User: My target is a TrmH family RNA methyltransferase from Chlamydiia, possibly just one domain. How does the starting nanobody sit on it?

Target: MFSERKFASLPYRKKHQLAGRHLQNLHEKGLQIDDDYRKMETHLTLAPLSSDFESLSDRFHLHMKEGAVSLMEHYYLVKQCDRLSTTPYLPITLYLEDLRSSFNVGSILRTVEAFRLGSVVFSEETPASDHPKVIKTSMGTAKSVPSRVGELSSLPRPWIALETAPTAPSLFTFSFPPTFSLLLGNEARGLKRSTIQQADCLLQIPLCGSKNSLNVASALAIAGAFIKNQLRSD

Starting nanobody: QLQLVESGGGLVQAGGSMRLSCAASRNADFQSMGWHRQAPGKQRELVAKILSGTPFYADSVKGRFTISRDNTKNTVYLQMNSLKVEDTAVYYCAAFENSGSGAYWGQGTQVTVSS

Modelled complex:
């Protein structure tokens, strides 16, 4: 229940925080700008917001900035391109072994949804699709990507490990089978040695720079795009 | 196109031995060659493989099975000793090329261990 009197009594920063969260809630629910927001707008001496996404995104950013909310967090509005996708997920399983970062997990889920790449299996130690930070960082895709918590032994063969190994074949010359499991490892240590030893194949993304590895979410984005393009077939 | 040609398999009594062979139809630079098996109603499981020269064995076959590879012919062998009824399955050869075509599977060979 919105109270104009209560809103008017809030500190300037709090008014902006509330207004920004109100806009975010309307956007996430697919609702139009409502009378409550128009009242907040007037109290903040802001021009009437137009309904296009760019204006909404700019206004949300203004509210978060004036409310002293960090722009480094996932408070950006996502453009709601509510295109209902009926594309089936590829028969590929992605195994996330002991990932520590919910941001990496969320980014991976967003990539998997974007390409309809496959299903995701989380090791016990990995923040899973029900984790609040994973839901937020995945931009809601955590709920739509097929996923489960499970053990390595439950994965369909062949197992293909994506690793930083200079002797491993390049991802870019590899011909993927129609079904497989792709194994992705911990941000600090990569895959467990026992997992690497049990893999059917190792692949690398060849790097030309001074760094010897990529962030795991970036590695998946590259591998996922390549796999989707290869298996799309003419 | 590259094919894996399997030989061996068949019926054997428990406690017996059997040797499976798998040869690639052309020379190729394989990162790994090995054997998987699938019992009725079960998922396909790794039995043994050689990955970059290093053998690996499933716990259920350690000490009984030996994998070896003939480097000059791109052939992999599975020597199976002290066979048990639980070893009954279709055995598949698998090979993974370092570059080019990726993954290859054989047609499978039935191994049946009778008590």
């Amino acid at each position: 229940m919105f109270s104009e009197r209560k809103f008017a009594s809030l500190p300037y920063r709090k008014k902006h925080q509330l207004a920004g969260r109100h806009l975010q809630n309307l956007h996430e629910k697919g609702l139009q700008i409502d009378d409550d927001y128009r009242k907040m707008e007037t109290h903040l001496t802001l021009a009437p917001l137009s309904s296009d996404f760019e204006s909404l995104s700019d206004r949300f950013h203004l509210h978060m900035k004036e409310g002293a909310v960090s722009l480094m967090e996932h408070y950006y509005l996502v453009k709601q391109c509510d295109r209902l996708s009926t594309t089936p997920y590829l028969p590929i399983t992605l195994y996330l072994e002991d990932l520590r970062s919910s941001f990496n997990v969320g980014s991976i889920l967003r990539t998997v949804e974007a390409f309809r790449l496959g299903s995701v299996v989380f090791s016990e130690e990995t923040p899973a699709s029900d984790h609040p930070k994973v839901i937020k960082t995945s931009m809601g895709t955590a709920k739509s990507v097929p996923s489960r918590v499970g053990e390595l032994s439950s994965l369909p063969r062949p197992w293909i490990a994506l690793e930083t190994a200079p002797t491993a074949p390049s991802l870019f010359t590899f011909s993927f089978p129609p079904t497989f499991s792709l194994l992705l490892g911990n941000e600090a240590r990569g895959l467990k040695r026992s997992t690497i030893q049990q893999a059917d194949c190792l692949l690398q993304i060849p790097l030309c720079g001074s760094k010897n590895s990529l962030n795991v979410a970036s590695a998946l984005a590259i591998a996922g795009a390549f796999i989707k393009n290869q298996l799309r077939s003419d | 196109q590259l094919q894996l040609v399997e030989s061996g398999g068949g019926l054997v009594q428990a406690g017996g031995s059997m040797r499976l062979s798998c040869a690639a139809s052309r020379n190729a630079d394989f990162q790994s060659m090995g054997w998987h098996r699938q019992a009725p109603g079960k998922q396909r499981e790794l039995v043994a493989k050689i990955l970059s020269g290093t053998p690996f064995y499933a716990d259920s076959v350690k000490g009984r099975f030996t994998i070896s590879r003939d480097n000059t012919k791109n052939t992999v062998y599975l020597q199976m000793n002290s066979l048990k009824v639980e070893d009954t399955a279709v055995y598949y050869c698998a090979a993974f090329e370092n570059s080019g075509s990726g993954a290859y599977w054989g047609q499978g060979t039935q191994v049946t261990v009778s008590s």

Reply: It sits against a target strand containing Cys201 and Leu202, the preceding helix and nearby loops. Every verdict on binding comes from a predicted interface, so structures and outcomes alike are computed, not measured. Numbering is sequential along each chain, and residues above 115 here are the target's.

In CDR1, Gln31 and Ser32 hydrogen-bond to the backbone of Leu202 and Asp200, respectively. In CDR2, Lys49 bonds to the backbone of Gln197 and Ala199, while Leu51 and Phe56 add packing. CDR3 reaches the loops through Phe96, Asn98, Gly100 and Ala103.

User: With Leu51→Val, does the binder hold the target more firmly?

Reply: No, it is predicted to hold far less firmly than the starting design, our baseline. Leu51 rests on target Leu202, and the mutant has no reliable pose. Valine may be too short to reach that hydrophobic partner.

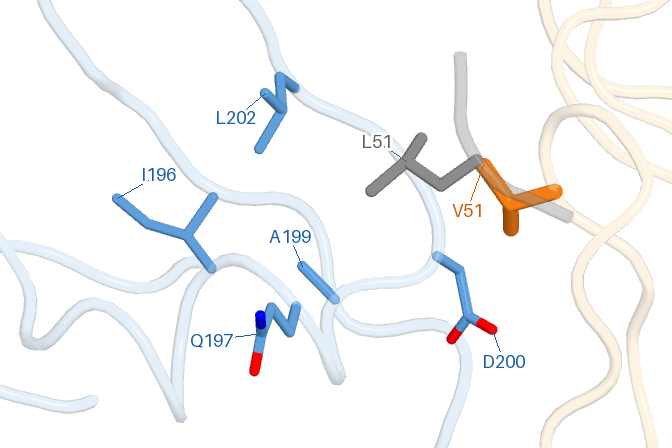
Leu51→Val near target Ile196 and Leu202, with the old side chain gray, the new one orange and target residues blue. Dashes in these pictures mark polar contacts in a single prediction; the text counts only contacts that most of the models share.

User: Does Gly100→Ser compromise recognition of the target?

Reply: Yes, predicted recognition suffers. Gly100 makes backbone hydrogen bonds with target Thr173 and Ser175, whereas the mutant cannot be placed with confidence. That pairing may depend on a conformation glycine adopts more easily.

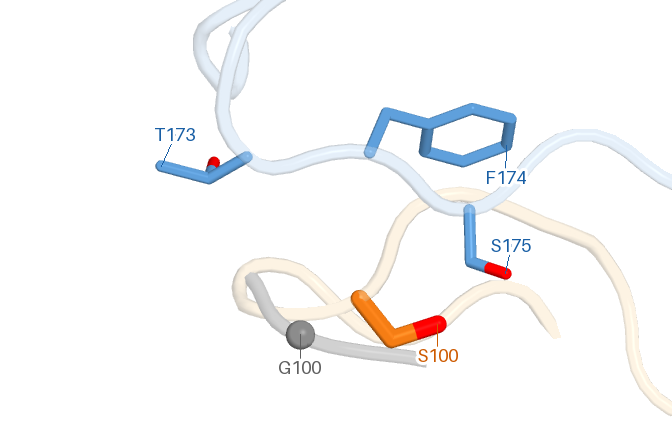
Gly100→Ser, laid onto the baseline pose, beside target Thr173, Phe174 and Ser175.

User: Will Ser32→Asp let the binder engage more strongly?

Reply: No, modelled engagement is much weaker. Ser32 bonds to the backbone of target Asp200, and no dependable pose emerges with aspartate. A negative charge beside another aspartate is a plausible cause.

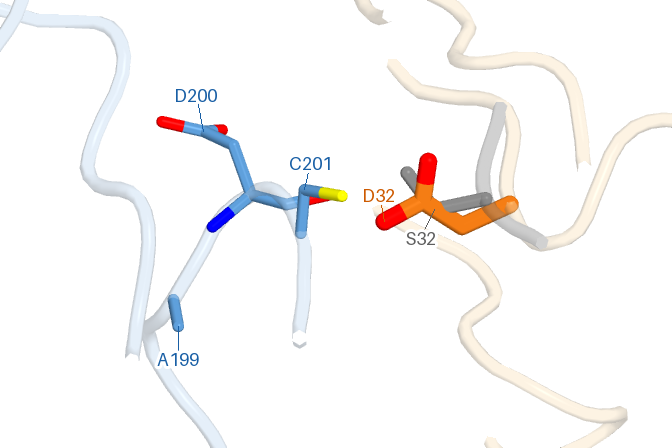
Ser32→Asp, laid onto the baseline pose, beside target Asp200.

User: Is the Phe56→Asn mutant a stronger binder than the baseline?

Reply: No, it is predicted to be weaker. Phe56 lies against Gln198 in the target helix. The mutant's placement is uncertain, but a small amide probably cannot replace the ring's broad surface.

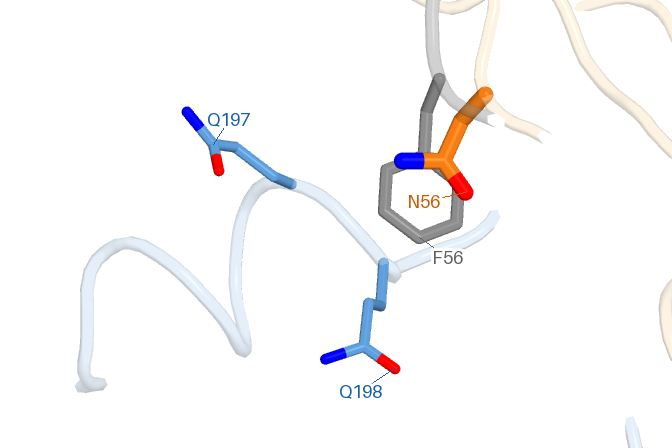
Phe56→Asn near target Gln197 and Gln198.

User: Does Ser32→His give a firmer hold?

Reply: No, the computed hold is far looser. Serine's bond to the target's Asp200 backbone gives way to an unresolved pose. Histidine and aspartate both outsize serine, so limited room could explain both results.

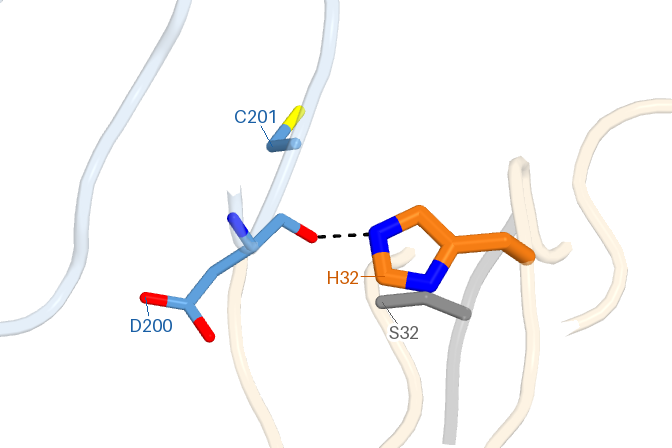
Ser32→His beside target Asp200 and Cys201.

User: Do Gln31→Phe and Phe56→Gln together compromise recognition?

Reply: Yes, severely, in the prediction. Gln31 touches target Pro169 and Leu202 and bonds to the latter's backbone, while Phe56 covers Gln198. The mutant finds no convincing pose. Losing either the amide at 31 or the ring at 56 could matter, and the pair does not separate them.

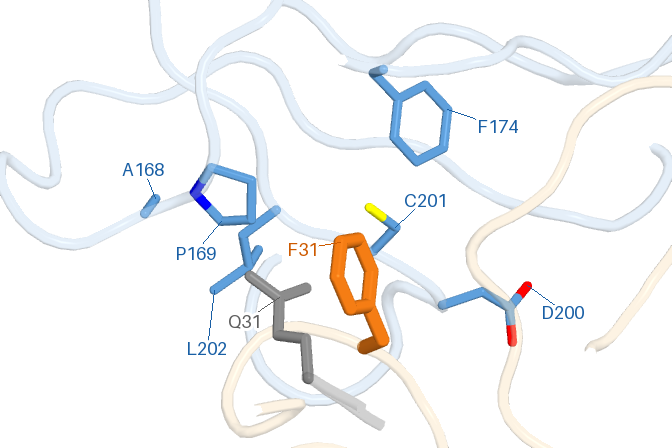
Gln31→Phe near target Pro169 and Leu202.

User: Will Phe96→Trp with Ser101→Ala strengthen engagement?

Reply: No, the binder is expected to engage less strongly. Phe96 sits against target Pro158, Asp200 and Cys201, while Ser101 only grazes Ser175. Without a trustworthy mutant pose, the contacts do not explain the loss.

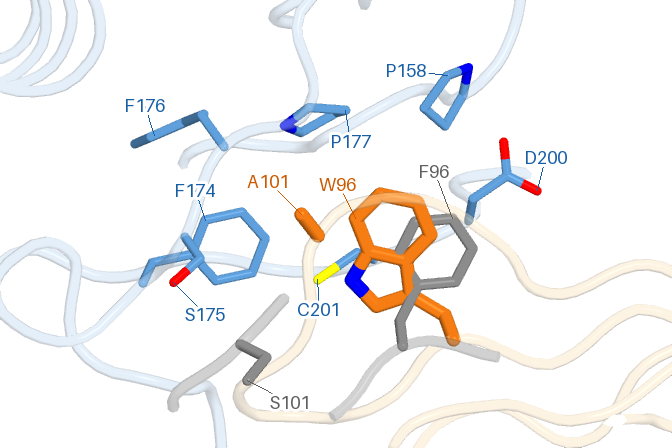
Phe96→Trp and Ser101→Ala near target Pro158, Ser175 and Cys201.

User: Is the Gln31→Asn mutant a stronger binder than the baseline?

Reply: Yes, it is predicted to be stronger, and it becomes the baseline. The shorter amide keeps the bond to the target's Leu202 backbone and packs against Cys201 instead of Pro169 and Leu202.

The pose shifts too. Binder Leu51 gains Ile196 and Cys201, and Leu46 reaches Gln197, while His36 loses its bond to Asp200, and Lys49 and Phe56 leave Gln198. The shorter side chain may let the binder settle more snugly on the strand.

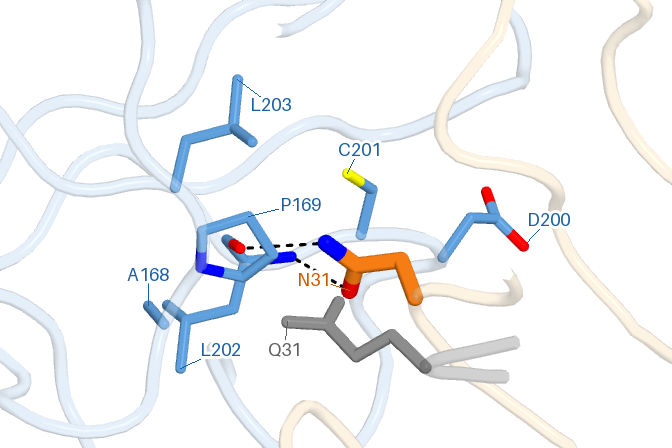
Gln31→Asn beside target Pro169, Cys201 and Leu202.

User: With Lys49→Ser and Glu97→Trp, does the binder hold on more firmly?

Reply: No, far less firmly, by prediction. Lys49 bonds to the backbone of target Gln197 and Ala199, while Glu97 merely brushes Phe174. The mutant has no settled pose. Lysine suits the exposed carbonyls at a helix end, and serine probably falls short of them, though the bulky tryptophan could also be responsible.

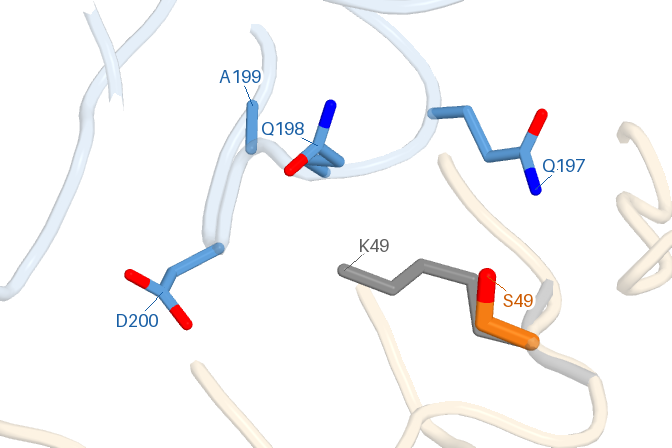
Lys49→Ser, laid onto the baseline pose, near target Gln197 and Ala199.

User: Does Phe96→Trp alone compromise recognition?

Reply: Yes, modelled recognition declines. Tryptophan retains target Pro158, Asp200 and Cys201 but loses Phe174, and binder Leu46 leaves Gln197. The larger ring seems to fit less well in the loop as it stands.

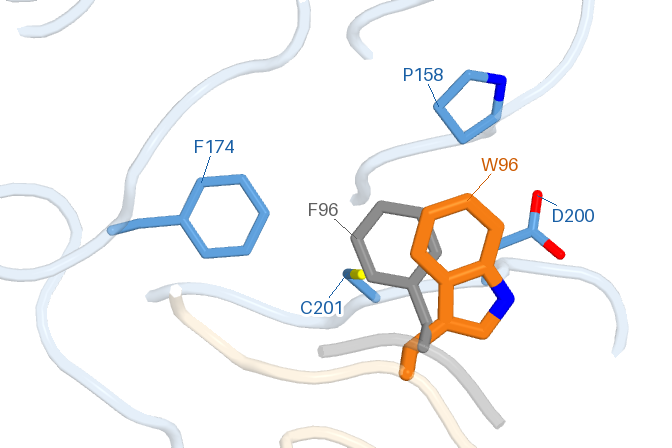
Phe96→Trp among target Pro158, Phe174, Asp200 and Cys201.

User: Will Phe96→Trp with Ala103→Pro let the binder engage more strongly?

Reply: Yes, predicted engagement is stronger, and both replacements enter the baseline. Trp96 again meets target Pro158, Asp200 and Cys201, and neither alanine nor proline at 103 has a steady partner here. The backbone bond to target Ser175 passes from Asn98 to Ser99, and Phe56 gains Ile196. Meanwhile Asn98 leaves Phe174, and Ser52 loses its bond to the Leu202 backbone.

Since tryptophan alone does worse, proline makes the difference in this pairing, perhaps by constraining CDR3. Its effect without tryptophan is untested.

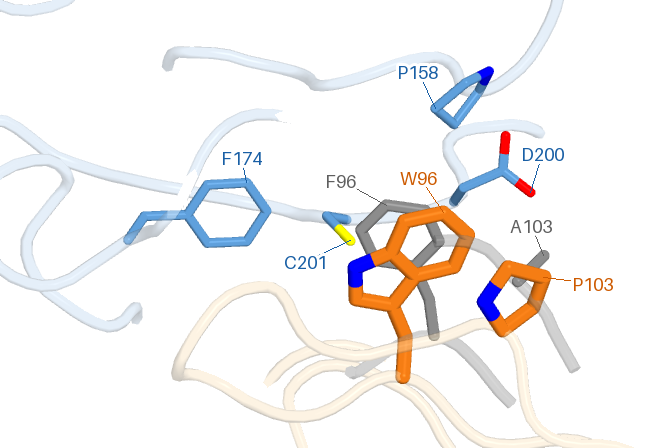
Phe96→Trp and Ala103→Pro with target Pro158, Phe174 and Cys201.

User: Is the Ser52→Val mutant a stronger binder than that baseline?

Reply: Yes, it is computed to be stronger, and it is carried forward. Ser52 in CDR2 touches target Ala168 and Leu202. Valine keeps both and adds Thr167, although Phe56 loses Ile196. With serine's hydrogen bond already gone, a small hydrophobic side chain probably suits this largely nonpolar patch better.

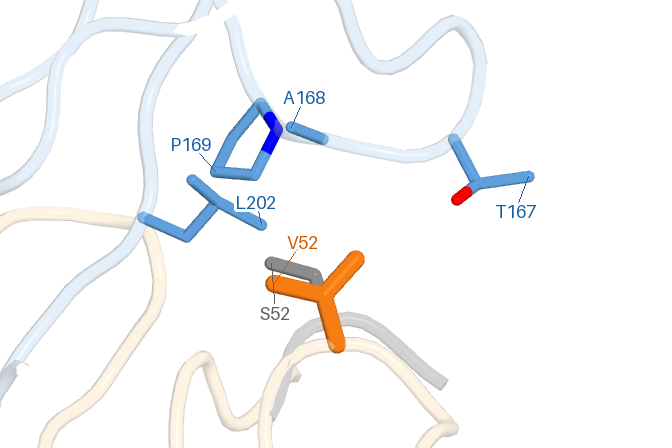
Ser52→Val near target Thr167, Ala168 and Leu202.

User: Do Asn31→Gln and Phe56→Asn give a firmer hold?

Reply: No, the predicted hold is much weaker. Asn31 touches target Cys201 and bonds to the Leu202 backbone, and Phe56 now rests on Gln197. The mutant cannot be positioned reliably. Glutamine at 31 and asparagine at 56 each fare worse in earlier single comparisons, so both may contribute.

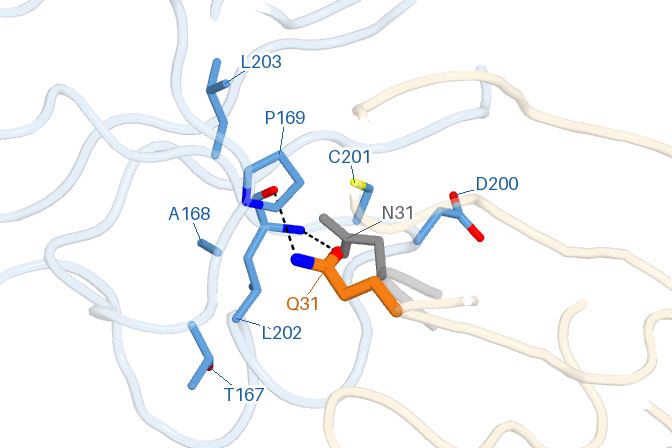
Asn31→Gln beside target Cys201 and Leu202.

User: Do Ser32→Thr and Asn98→Gly compromise recognition?

Reply: Yes, computed recognition drops sharply. Threonine preserves serine's bond to the target's Asp200 backbone, but where Asn98 presses against Pro169, glycine only skims Pro169 and Phe174. Lost packing, a looser loop or crowding by threonine's methyl group could each play a part.

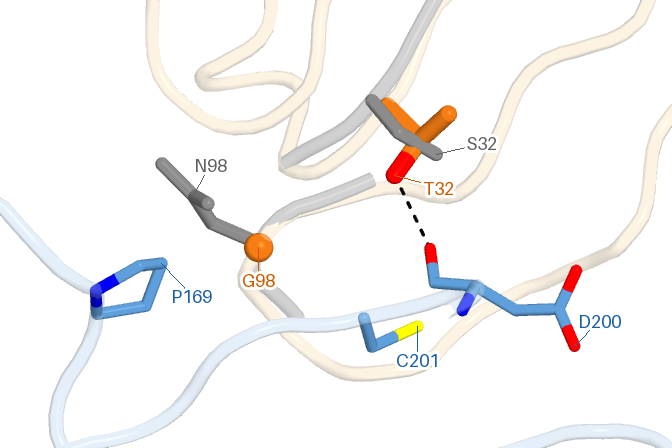
Asn98→Gly and Ser32→Thr near target Pro169 and Asp200.

User: Will Asn98→Tyr strengthen engagement?

Reply: No, it is expected to weaken engagement greatly. Both side chains lie against target Pro169, so the contacts do not explain the drop. Asparagine may support a loop shape that tyrosine does not.

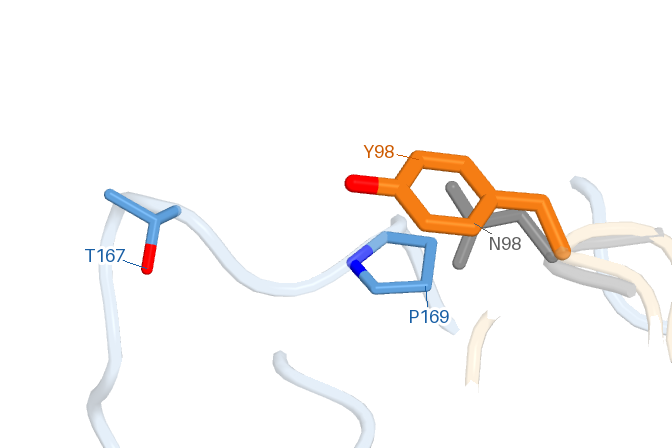
Asn98→Tyr near target Thr167 and Pro169.

User: Is the mutant with Asn31→Gln and Asn98→Tyr a stronger binder than the baseline?

Reply: No, it is predicted to be far weaker. Gln31 keeps asparagine's contacts and adds target Pro169, while Tyr98 stays on Pro169 and gains a bond to the Thr167 backbone. Binder Leu51, however, loses Ile196. Tyrosine alone already costs a great deal, and the added contacts do not rescue it.

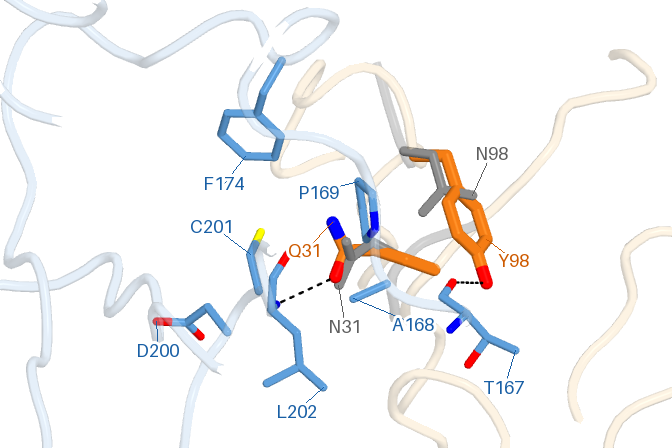
Asn31→Gln and Asn98→Tyr near target Thr167, Pro169 and Leu202.

User: With Val52→Leu, does the binder hold on more firmly?

Reply: No, less firmly in the model. Leucine keeps target Ala168 and Leu202 but trades Thr167 for Pro169. Elsewhere Lys49 gains packing and a backbone bond at Gln198, and Trp96 reaches Ile160, without a net benefit. Valine's compact branched shape may fit better than either serine or leucine.

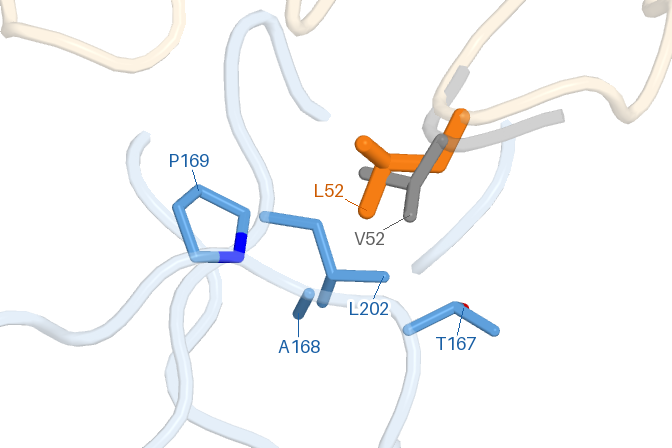
Val52→Leu among target Thr167, Ala168, Pro169 and Leu202.

User: Which design ranks highest overall?

Reply: The one carrying Gln31→Asn, Ser52→Val, Phe96→Trp and Ala103→Pro. It is predicted to bind far better than the start, with a confidently modelled interface.

Its sequence: QLQLVESGGGLVQAGGSMRLSCAASRNADFNSMGWHRQAPGKQRELVAKILVGTPFYADSVKGRFTISRDNTKNTVYLQMNSLKVEDTAVYYCAAWENSGSGPYWGQGTQVTVSS

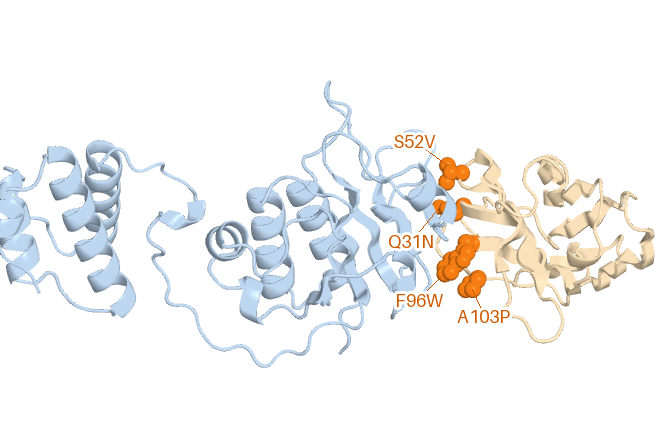
The final complex, with the target pale blue, the binder pale orange and side chains that differ from the start as orange spheres.

User: What does this target want from a binder?

Reply: The predictions favor polar side chains of the right length to reach the target's backbone: Asn31 for Leu202, a small Ser32 for Asp200, and a long Lys49 for Gln197 and Ala199. Around them they favor nonpolar packing, with Leu51 on Ile196, Cys201 and Leu202, a compact Val52 on Thr167, Ala168 and Leu202, and the Phe56 ring on Gln197. In CDR3 they favor Trp96 against Pro158, Asp200 and Cys201 when Pro103 accompanies it, with Asn98 on Pro169 and the Ser99 backbone paired with Ser175.

They disfavor aspartate or histidine at binder position 32, shorter side chains at 51 and 56, longer ones at 31 and 52, tyrosine at 98 and serine in place of Gly100. Across these models, fit appears to matter more than added contacts.